Client: What surface does this minibinder cover? The target is an outer membrane protein beta-barrel domain-containing protein from Chryseobacterium.

Target: MKKQSVIIFLMLSVAMTAQKVNFAVEAGFGLSNVHTNETSGISNASGFNAGISTRIQLNKKLWFQSGLFYSPKGAQKTISTENSTINTRRVINYFELPANIVYYFDGEKAGGLFVSTGMYVALAAGGHTLKTVTGTDKKIEKYRKDIAFGQNVNQVQRFDYGLSVGLGYQSPLGIYIKGEYQIGLHNVVNTKYLYNRSVQLMIGYVIKHRVTL

Starting binder: QDYYYYLFQLQDFFDPKSYKKLLEEAEKIRKENKDDDDKGKKLIKKLIIKYDELIEKELRKEKQ

Modelled complex:
Amino acid sequence: MKKQSVIIFLMLSVAMTAQKVNFAVEAGFGLSNVHTNETSGISNASGFNAGISTRIQLNKKLWFQSGLFYSPKGAQKTISTENSTINTRRVINYFELPANIVYYFDGEKAGGLFVSTGMYVALAAGGHTLKTVTGTDKKIEKYRKDIAFGQNVNQVQRFDYGLSVGLGYQSPLGIYIKGEYQIGLHNVVNTKYLYNRSVQLMIGYVIKHRVTL
Amino acid sequence: QDYYYYLFQLQDFFDPKSYKKLLEEAEKIRKENKDDDDKGKKLIKKLIIKYDELIEKELRKEKQ
Repeated sequence: MKKQSVIIFLMLSVAMTAQKVNFAVEAGFGLSNVHTNETSGISNASGFNAGISTRIQLNKKLWFQSGLFYSPKGAQKTISTENSTINTRRVINYFELPANIVYYFDGEKAGGLFVSTGMYVALAAGGHTLKTVTGTDKKIEKYRKDIAFGQNVNQVQRFDYGLSVGLGYQSPLGIYIKGEYQIGLHNVVNTKYLYNRSVQLMIGYVIKHRVTL
Repeated sequence: QDYYYYLFQLQDFFDPKSYKKLLEEAEKIRKENKDDDDKGKKLIKKLIIKYDELIEKELRKEKQ
């Protein structure tokens, strides 16, 4: 190992041992959609998001944030026929692992205004497509299918990844509110390209670790 | 174009061969009507409705 690589590794090791670690719980709501070059008029799908966050202090203003989150993502589309309106809602339930840098503008111990940027990786735990047919006589019929994951033309990729940006405020008590926008960078289908996009509004609570210098 | 992702959302209701055939029919309509987007869009909508009616018929049989 070159001297420079050893020095970088040792400096990273020392920085990690001198760091404060905080845990948080988060919950909130998301609006998700999909991006493609050829389609418009796809409607958002709403969902409940929740998870745990681990935050590691890098310096007075910067934190590294990871964790584990439940994050449903999908979209819906409505079409009309002579005799009915057909809505198809498709949602994939992801477990996400973020890797974000969080910057606190004030650098105060209590938090304050912050921004975040980074990436996420995600693995699908399952999903459903719900087809709702509403007739002109107001008769409603619902059809549900599980999403199949794999490499066939009728299947969906289990893996997703993308970029995240966020903005929020953390109170001195450790309660925070955060808005987050996620930009999927992985084609989640086996045919044409389809990318996840979502925005989330989250409320969280930091379970502070007692600081010992 | 608006209906292309609706075809994608139908993938869960078909076996791989049937879905591939549906996609091929839609792509043929799109290519043949490149110069007349309104005609192509109308034809793709008809295709979608046809396959939706087939799905509904088959799913109703399964409920019986």

Consultant: It lies across strands and loops where hydrophobic side chains mingle with polar and charged ones. All structures and outcomes here are computed predictions, not laboratory measurements. Mutations are always in the binder, and the partners they touch belong to the target. Each candidate is built on and compared with the reference, the best design so far.

Client: Gln9 touches target Thr88 and Arg90, and Asp12 forms a salt bridge with Arg90. What do Gln9Trp and Asp12Pro do?

Consultant: Predicted binding is weaker, with no reliable pose. Proline removes the charge and may disrupt helix 1, though tryptophan's bulk could also matter.

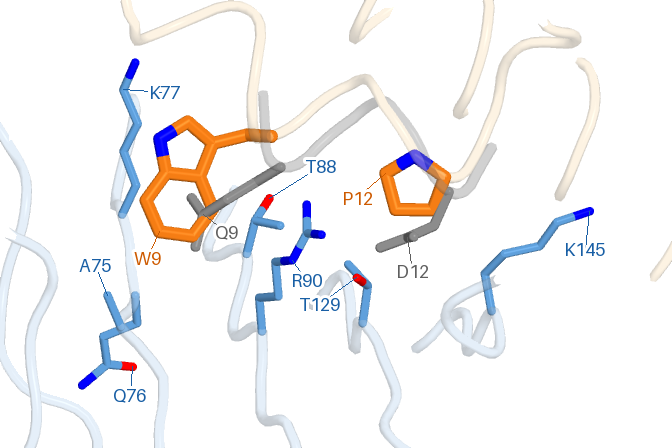
Gln9Trp and Asp12Pro near target Thr88 and Arg90, with old side chains gray, new ones orange and target residues blue. In every panel, a dashed line is a polar contact in that particular model; only those that persist from model to model count as bonds in the text.

Client: And Asp2Lys with Gln11Met? Asp2 grazes the target, while Gln11 hydrogen-bonds to the backbone of Asn154 and Gln155.

Consultant: This candidate is much less likely to bind, by the model. Its placement is uncertain, but methionine cannot reproduce those bonds, and the charge reversal may contribute.

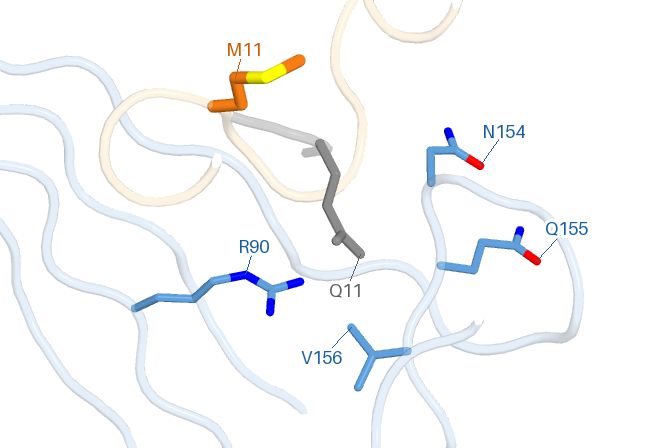
Gln11Met overlaid on the earlier pose, near target Arg90, Asn154 and Gln155.

Client: What about Gln9Phe with Ile48Val? Gln9 bonds to target Thr88's backbone, and Ile48 brushes Ile79.

Consultant: The modelled interface improves, making this the reference. Phe9 nestles among target Ile42, Ala75, Gln76, Lys77, Thr88 and Arg90, while Val48 hardly makes contact. The ring probably helps by covering the nonpolar parts of those side chains, though its effect is not isolated.

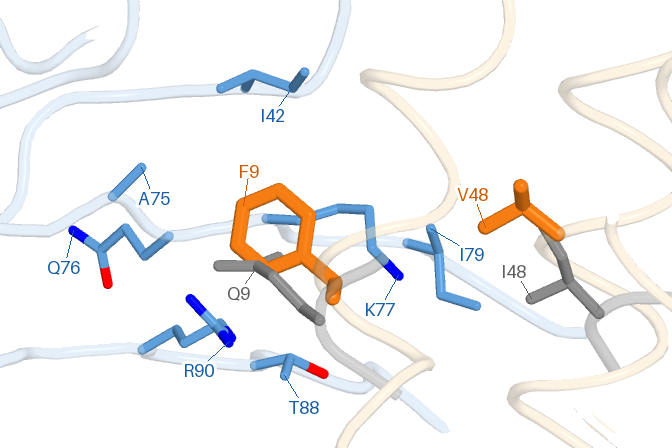
Gln9Phe and Ile48Val with target Ile42, Lys77, Ile79 and Arg90.

Client: How do Tyr6Phe, Phe9Leu and Tyr19Asp fare? Tyr6 touches target Glu38 and Ile42, Phe9 fills that patch, and Tyr19 rests on Val153 and Asn154.

Consultant: Predicted binding is far weaker, and no dependable pose emerges. Leucine may fill the patch poorly, or aspartate may be costly beside valine.

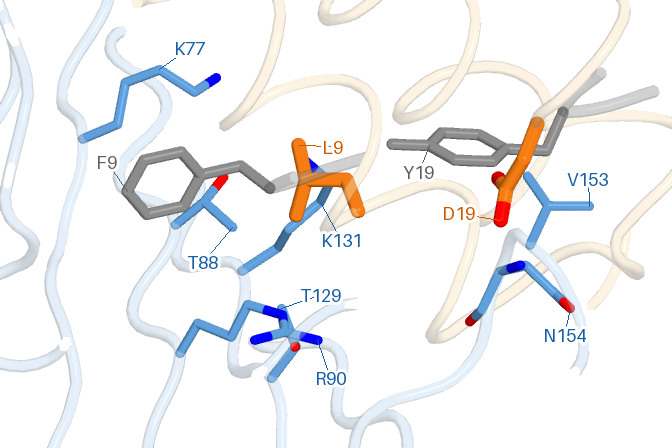
Phe9Leu and Tyr19Asp overlaid on the earlier pose, with target Thr88, Arg90 and Val153.

Client: Take Tyr6Gln with Phe13Asp. Tyr6 lies against target Glu38 and Ile42, and Phe13 against Thr129, Lys131 and Lys145.

Consultant: The pair is predicted to strengthen binding and is carried forward. Asp13 forms salt bridges with both lysines, while Gln6 only skims Lys77. Complementary charge is a plausible reason.

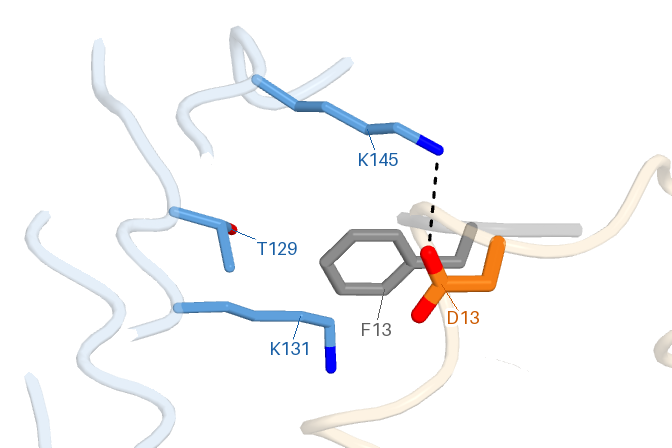
Phe13Asp beside target Thr129, Lys131 and Lys145.

Client: Gln11 now hydrogen-bonds to target Arg90, and Glu53 touches Thr81. What happens with Gln11Lys and Glu53Gln?

Consultant: The modelled interface deteriorates sharply. Without a trustworthy pose, repulsion between Lys11 and target Arg90 is only a suspicion.

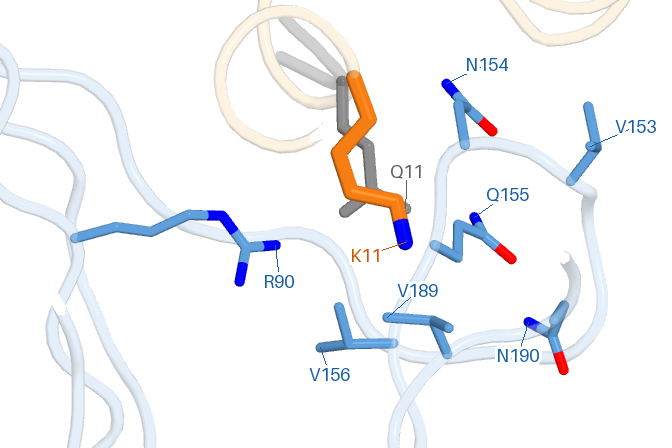
Gln11Lys near target Arg90, Asn154 and Gln155.

Client: And Phe8Tyr, Phe14Leu and Asp52Ala? Phe8 contacts target Val34, Arg90, Val189 and Leu194, Phe14's backbone bonds to Asn154, and Asp52 pairs with Lys77.

Consultant: Predicted binding is stronger, so all three join the reference. Tyr8 trades target Val34 for Val188, Leu14 keeps the backbone bond, and Ala52 stays against Ile79 without the salt bridge. That bridge seems dispensable, but no single mutation can claim the gain.

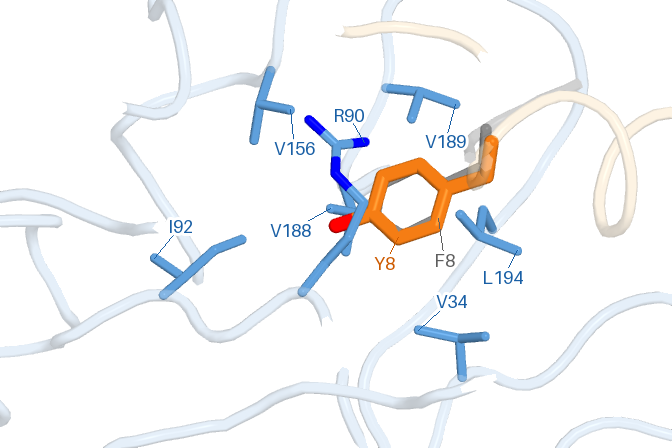
Phe8Tyr among target Val34, Arg90, Val188, Val189 and Leu194.

Client: What of Asp2Ser and Tyr19Phe? Asp2 hydrogen-bonds to target Thr36 and Asn37, and Tyr19 covers Val153 and Asn154.

Consultant: They are predicted to weaken binding. Phe19 retains both partners, whereas Ser2 has no lasting contact, so losing the loop bonds may be the cost.

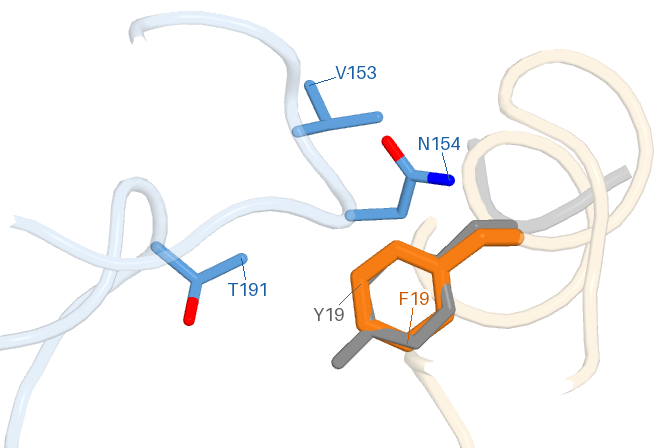
Tyr19Phe beside target Val153, Asn154 and Thr191.

Client: Consider Leu14Ala and Ile55Val. Leu14 bonds to target Asn154 through its backbone, and Ile55 just reaches Lys131.

Consultant: By the model, this candidate is less likely to bind. Val55 settles against target Lys131, but Ala14 loses its bond and binder Asp13 loses its bridge to Lys145. A larger side chain at 14 may help position the binder's loop.

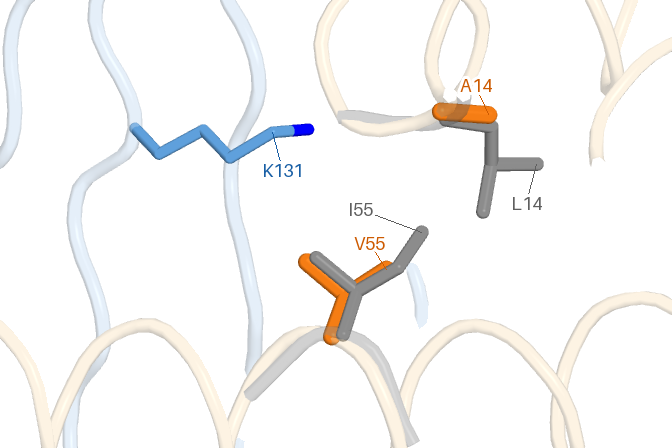
Leu14Ala and Ile55Val with target Lys131.

Client: How about Tyr5Ala and Pro16Ala? Tyr5 touches target Thr36 and Ile42, and Pro16 touches Asn154.

Consultant: This one is more likely to bind, by the model, and becomes the reference. Ala5 keeps Thr36, Ala16 makes only glancing contact, and binder Gln6 gains target Ser40. These contacts do not clearly explain the gain.

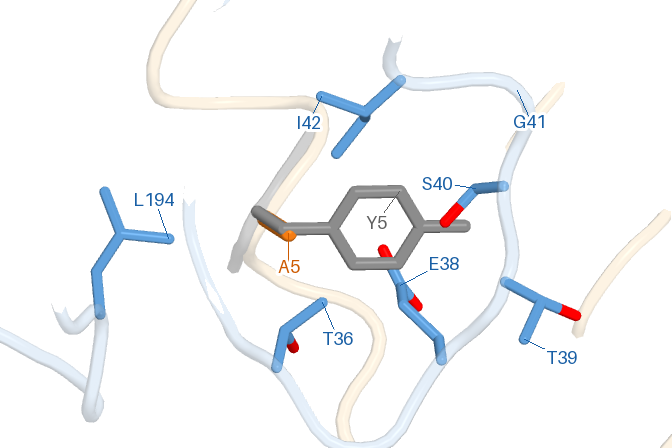
Tyr5Ala near target Thr36, Ser40 and Ile42.

Client: Asp12 engages target Arg90 and Thr129, while Asp15 brushes Asn154. What do Asp12Glu and Asp15Gln do?

Consultant: The modelled interface deteriorates. Glu12 keeps the salt bridge but loses the hydrogen bond to Thr129, and bonding around target Arg90 rearranges. The longer acid may fit this network less well.

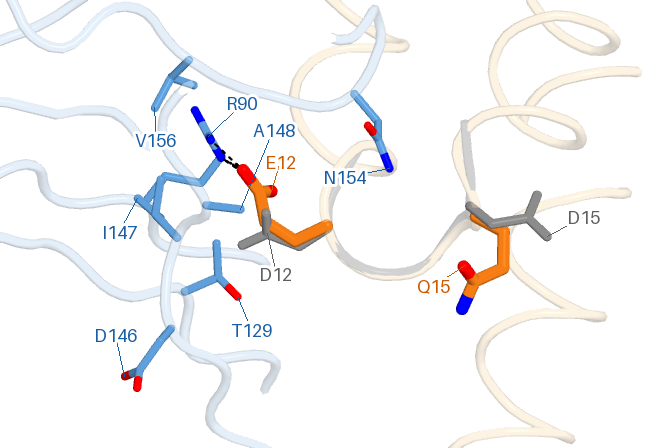
Asp12Glu and Asp15Gln with target Arg90, Thr129 and Asn154.

Client: And Gln1Met with Lys20Leu? The old residues scarcely reach target Asn37 and Val153, respectively.

Consultant: Predicted binding is stronger, and both are kept. Neither new residue holds a target contact, but binder Gln6 gains hydrogen bonds to Lys77 and Glu38's backbone. The benefit is presumably indirect.

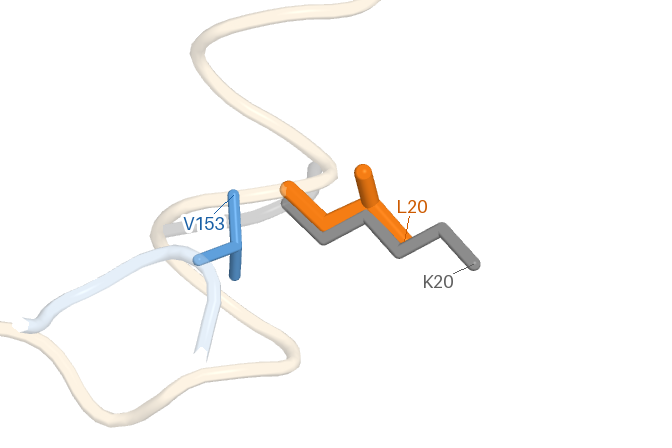
Lys20Leu near target Val153.

Client: What about Tyr4Thr, Ile55Ser and Leu59Pro? Tyr4 lies on target Thr191 and Lys192, Ile55 grazes Lys131, and Leu59 meets Tyr143.

Consultant: Together they are predicted to weaken binding. Thr4 touches target Lys192 and Leu194, but Ser55 and Pro59 disengage. Proline may also distort helix 3.

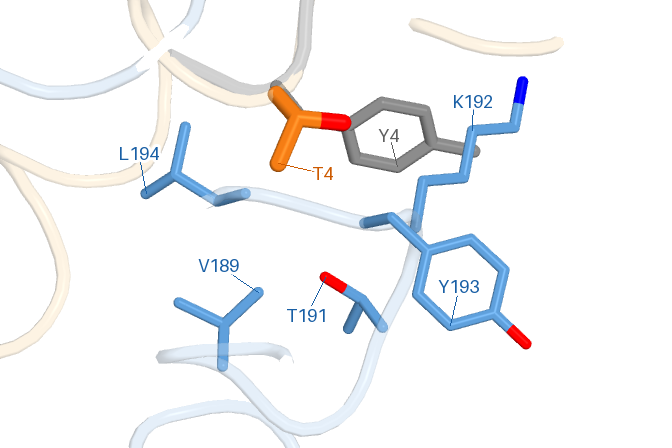
Tyr4Thr beside target Thr191, Lys192 and Leu194.

Client: Gln6Tyr and Ala16Pro restore starting residues. Gln6 bonds to target Glu38, Ser40 and Lys77, and Ala16 skims Val153 and Asn154. What follows?

Consultant: Predicted binding is weaker. Pro16 regains Asn154, and Tyr6 leans on Ile42 and Lys77 but keeps only the Ser40 bond. Glutamine's amide, both donor and acceptor, may suit this polar spot better.

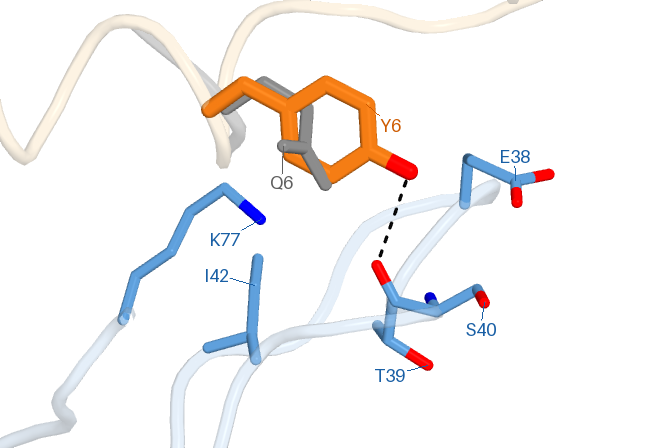
Gln6Tyr with target Glu38, Ser40, Ile42 and Lys77.

Client: And Gln11Ala with Lys63Arg? Gln11 bonds to target Arg90, Val153 and Gln155, and Lys63 touches Tyr143.

Consultant: Predicted binding is essentially unchanged, so the reference stands. Ala11 merely touches target Asn154, while Arg63 adds a bond to Lys142's backbone. Either glutamine's bonds matter little or arginine offsets their loss.

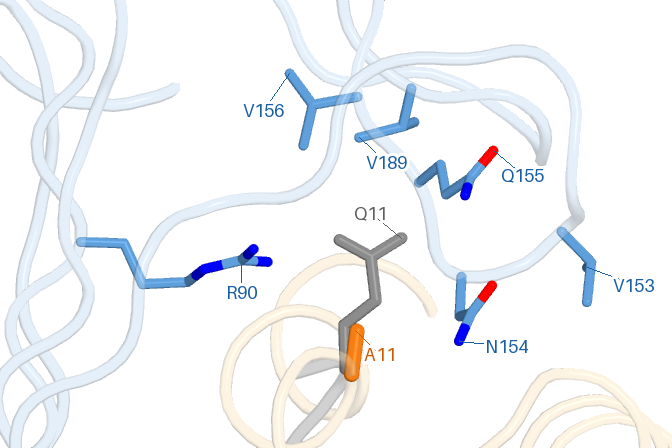
Gln11Ala near target Arg90, Val153, Asn154 and Gln155.

Client: How does Gln11Glu fare with Ala52Gly? Gln11 has those same bonds, and Ala52 rests on target Ile79.

Consultant: The candidate is far less likely to bind, by the model. Glu11 gains a salt bridge with Arg90 but cannot donate the backbone bonds, and Gly52 makes little contact. Since alanine at 11 also lacks those bonds, partial burial of a charge or glycine loosening helix 3 seems a likelier cause.

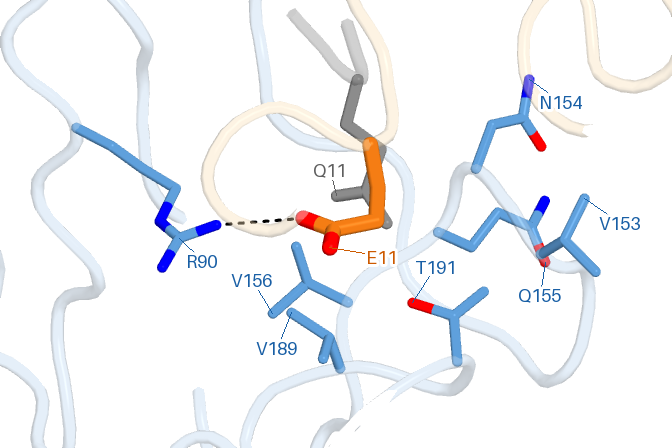
Gln11Glu beside target Arg90, Asn154 and Gln155.

Client: What about Phe9His and Lys41Arg? Phe9 occupies the patch around target Ala75 and Thr88, and Lys41 pairs with target Glu38.

Consultant: The modelled interface deteriorates greatly. The binder shifts, His9 sits toward target Glu38 and Ser40, and Arg41 has no stable partner. A smaller, more polar ring probably anchors poorly, though the lost salt bridge may contribute.

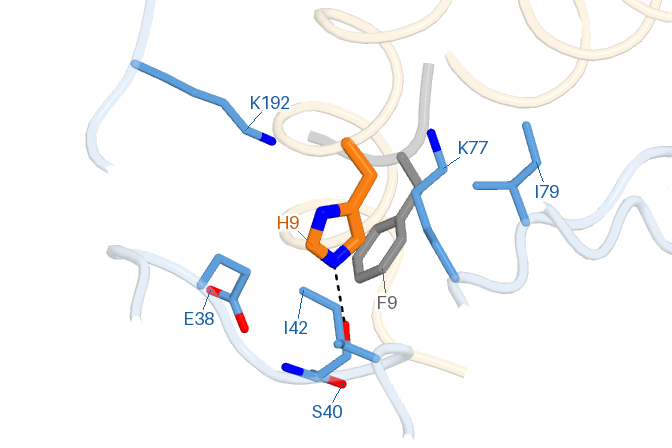
Phe9His with the old binder overlaid on the new pose, near target Glu38, Ser40, Ile42 and Lys77.

Client: Which design is best overall?

Consultant: The reference established by Gln1Met and Lys20Leu, whose predicted binding is far stronger than the starting binder's. It also carries Tyr5Ala, Tyr6Gln, Phe8Tyr, Gln9Phe, Phe13Asp, Phe14Leu, Pro16Ala, Ile48Val and Asp52Ala.

Final binder: MDYYAQLYFLQDDLDAKSYLKLLEEAEKIRKENKDDDDKGKKLIKKLVIKYAELIEKELRKEKQ

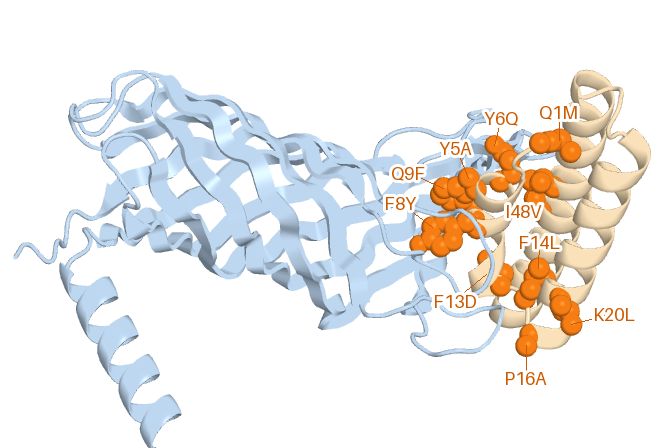
The final complex, with the target pale blue, the binder pale orange and side chains that differ from the start as orange spheres.

Client: So what does this target want from a binder?

Consultant: The predictions favor an interface centered on helix 1: phenylalanine at 9 in the patch around target Ile42, Thr88 and Arg90, and an aromatic at 8 against Val189 and Leu194. They favor aspartates at 12 and 13, facing target Arg90, Lys131 and Lys145, and glutamine at 6 for hydrogen bonding. Binder Leu14 and Tyr19 hold the target's Asn154 loop, while Ala52 and Leu59 give helix 3 nonpolar contacts with Ile79 and Tyr143.

Because the mutations come in groups, individual preferences remain inferences. Still, the predictions argue against tryptophan, leucine or histidine at 9, methionine or a charge at 11, and helix breakers at 12, 52 or 59.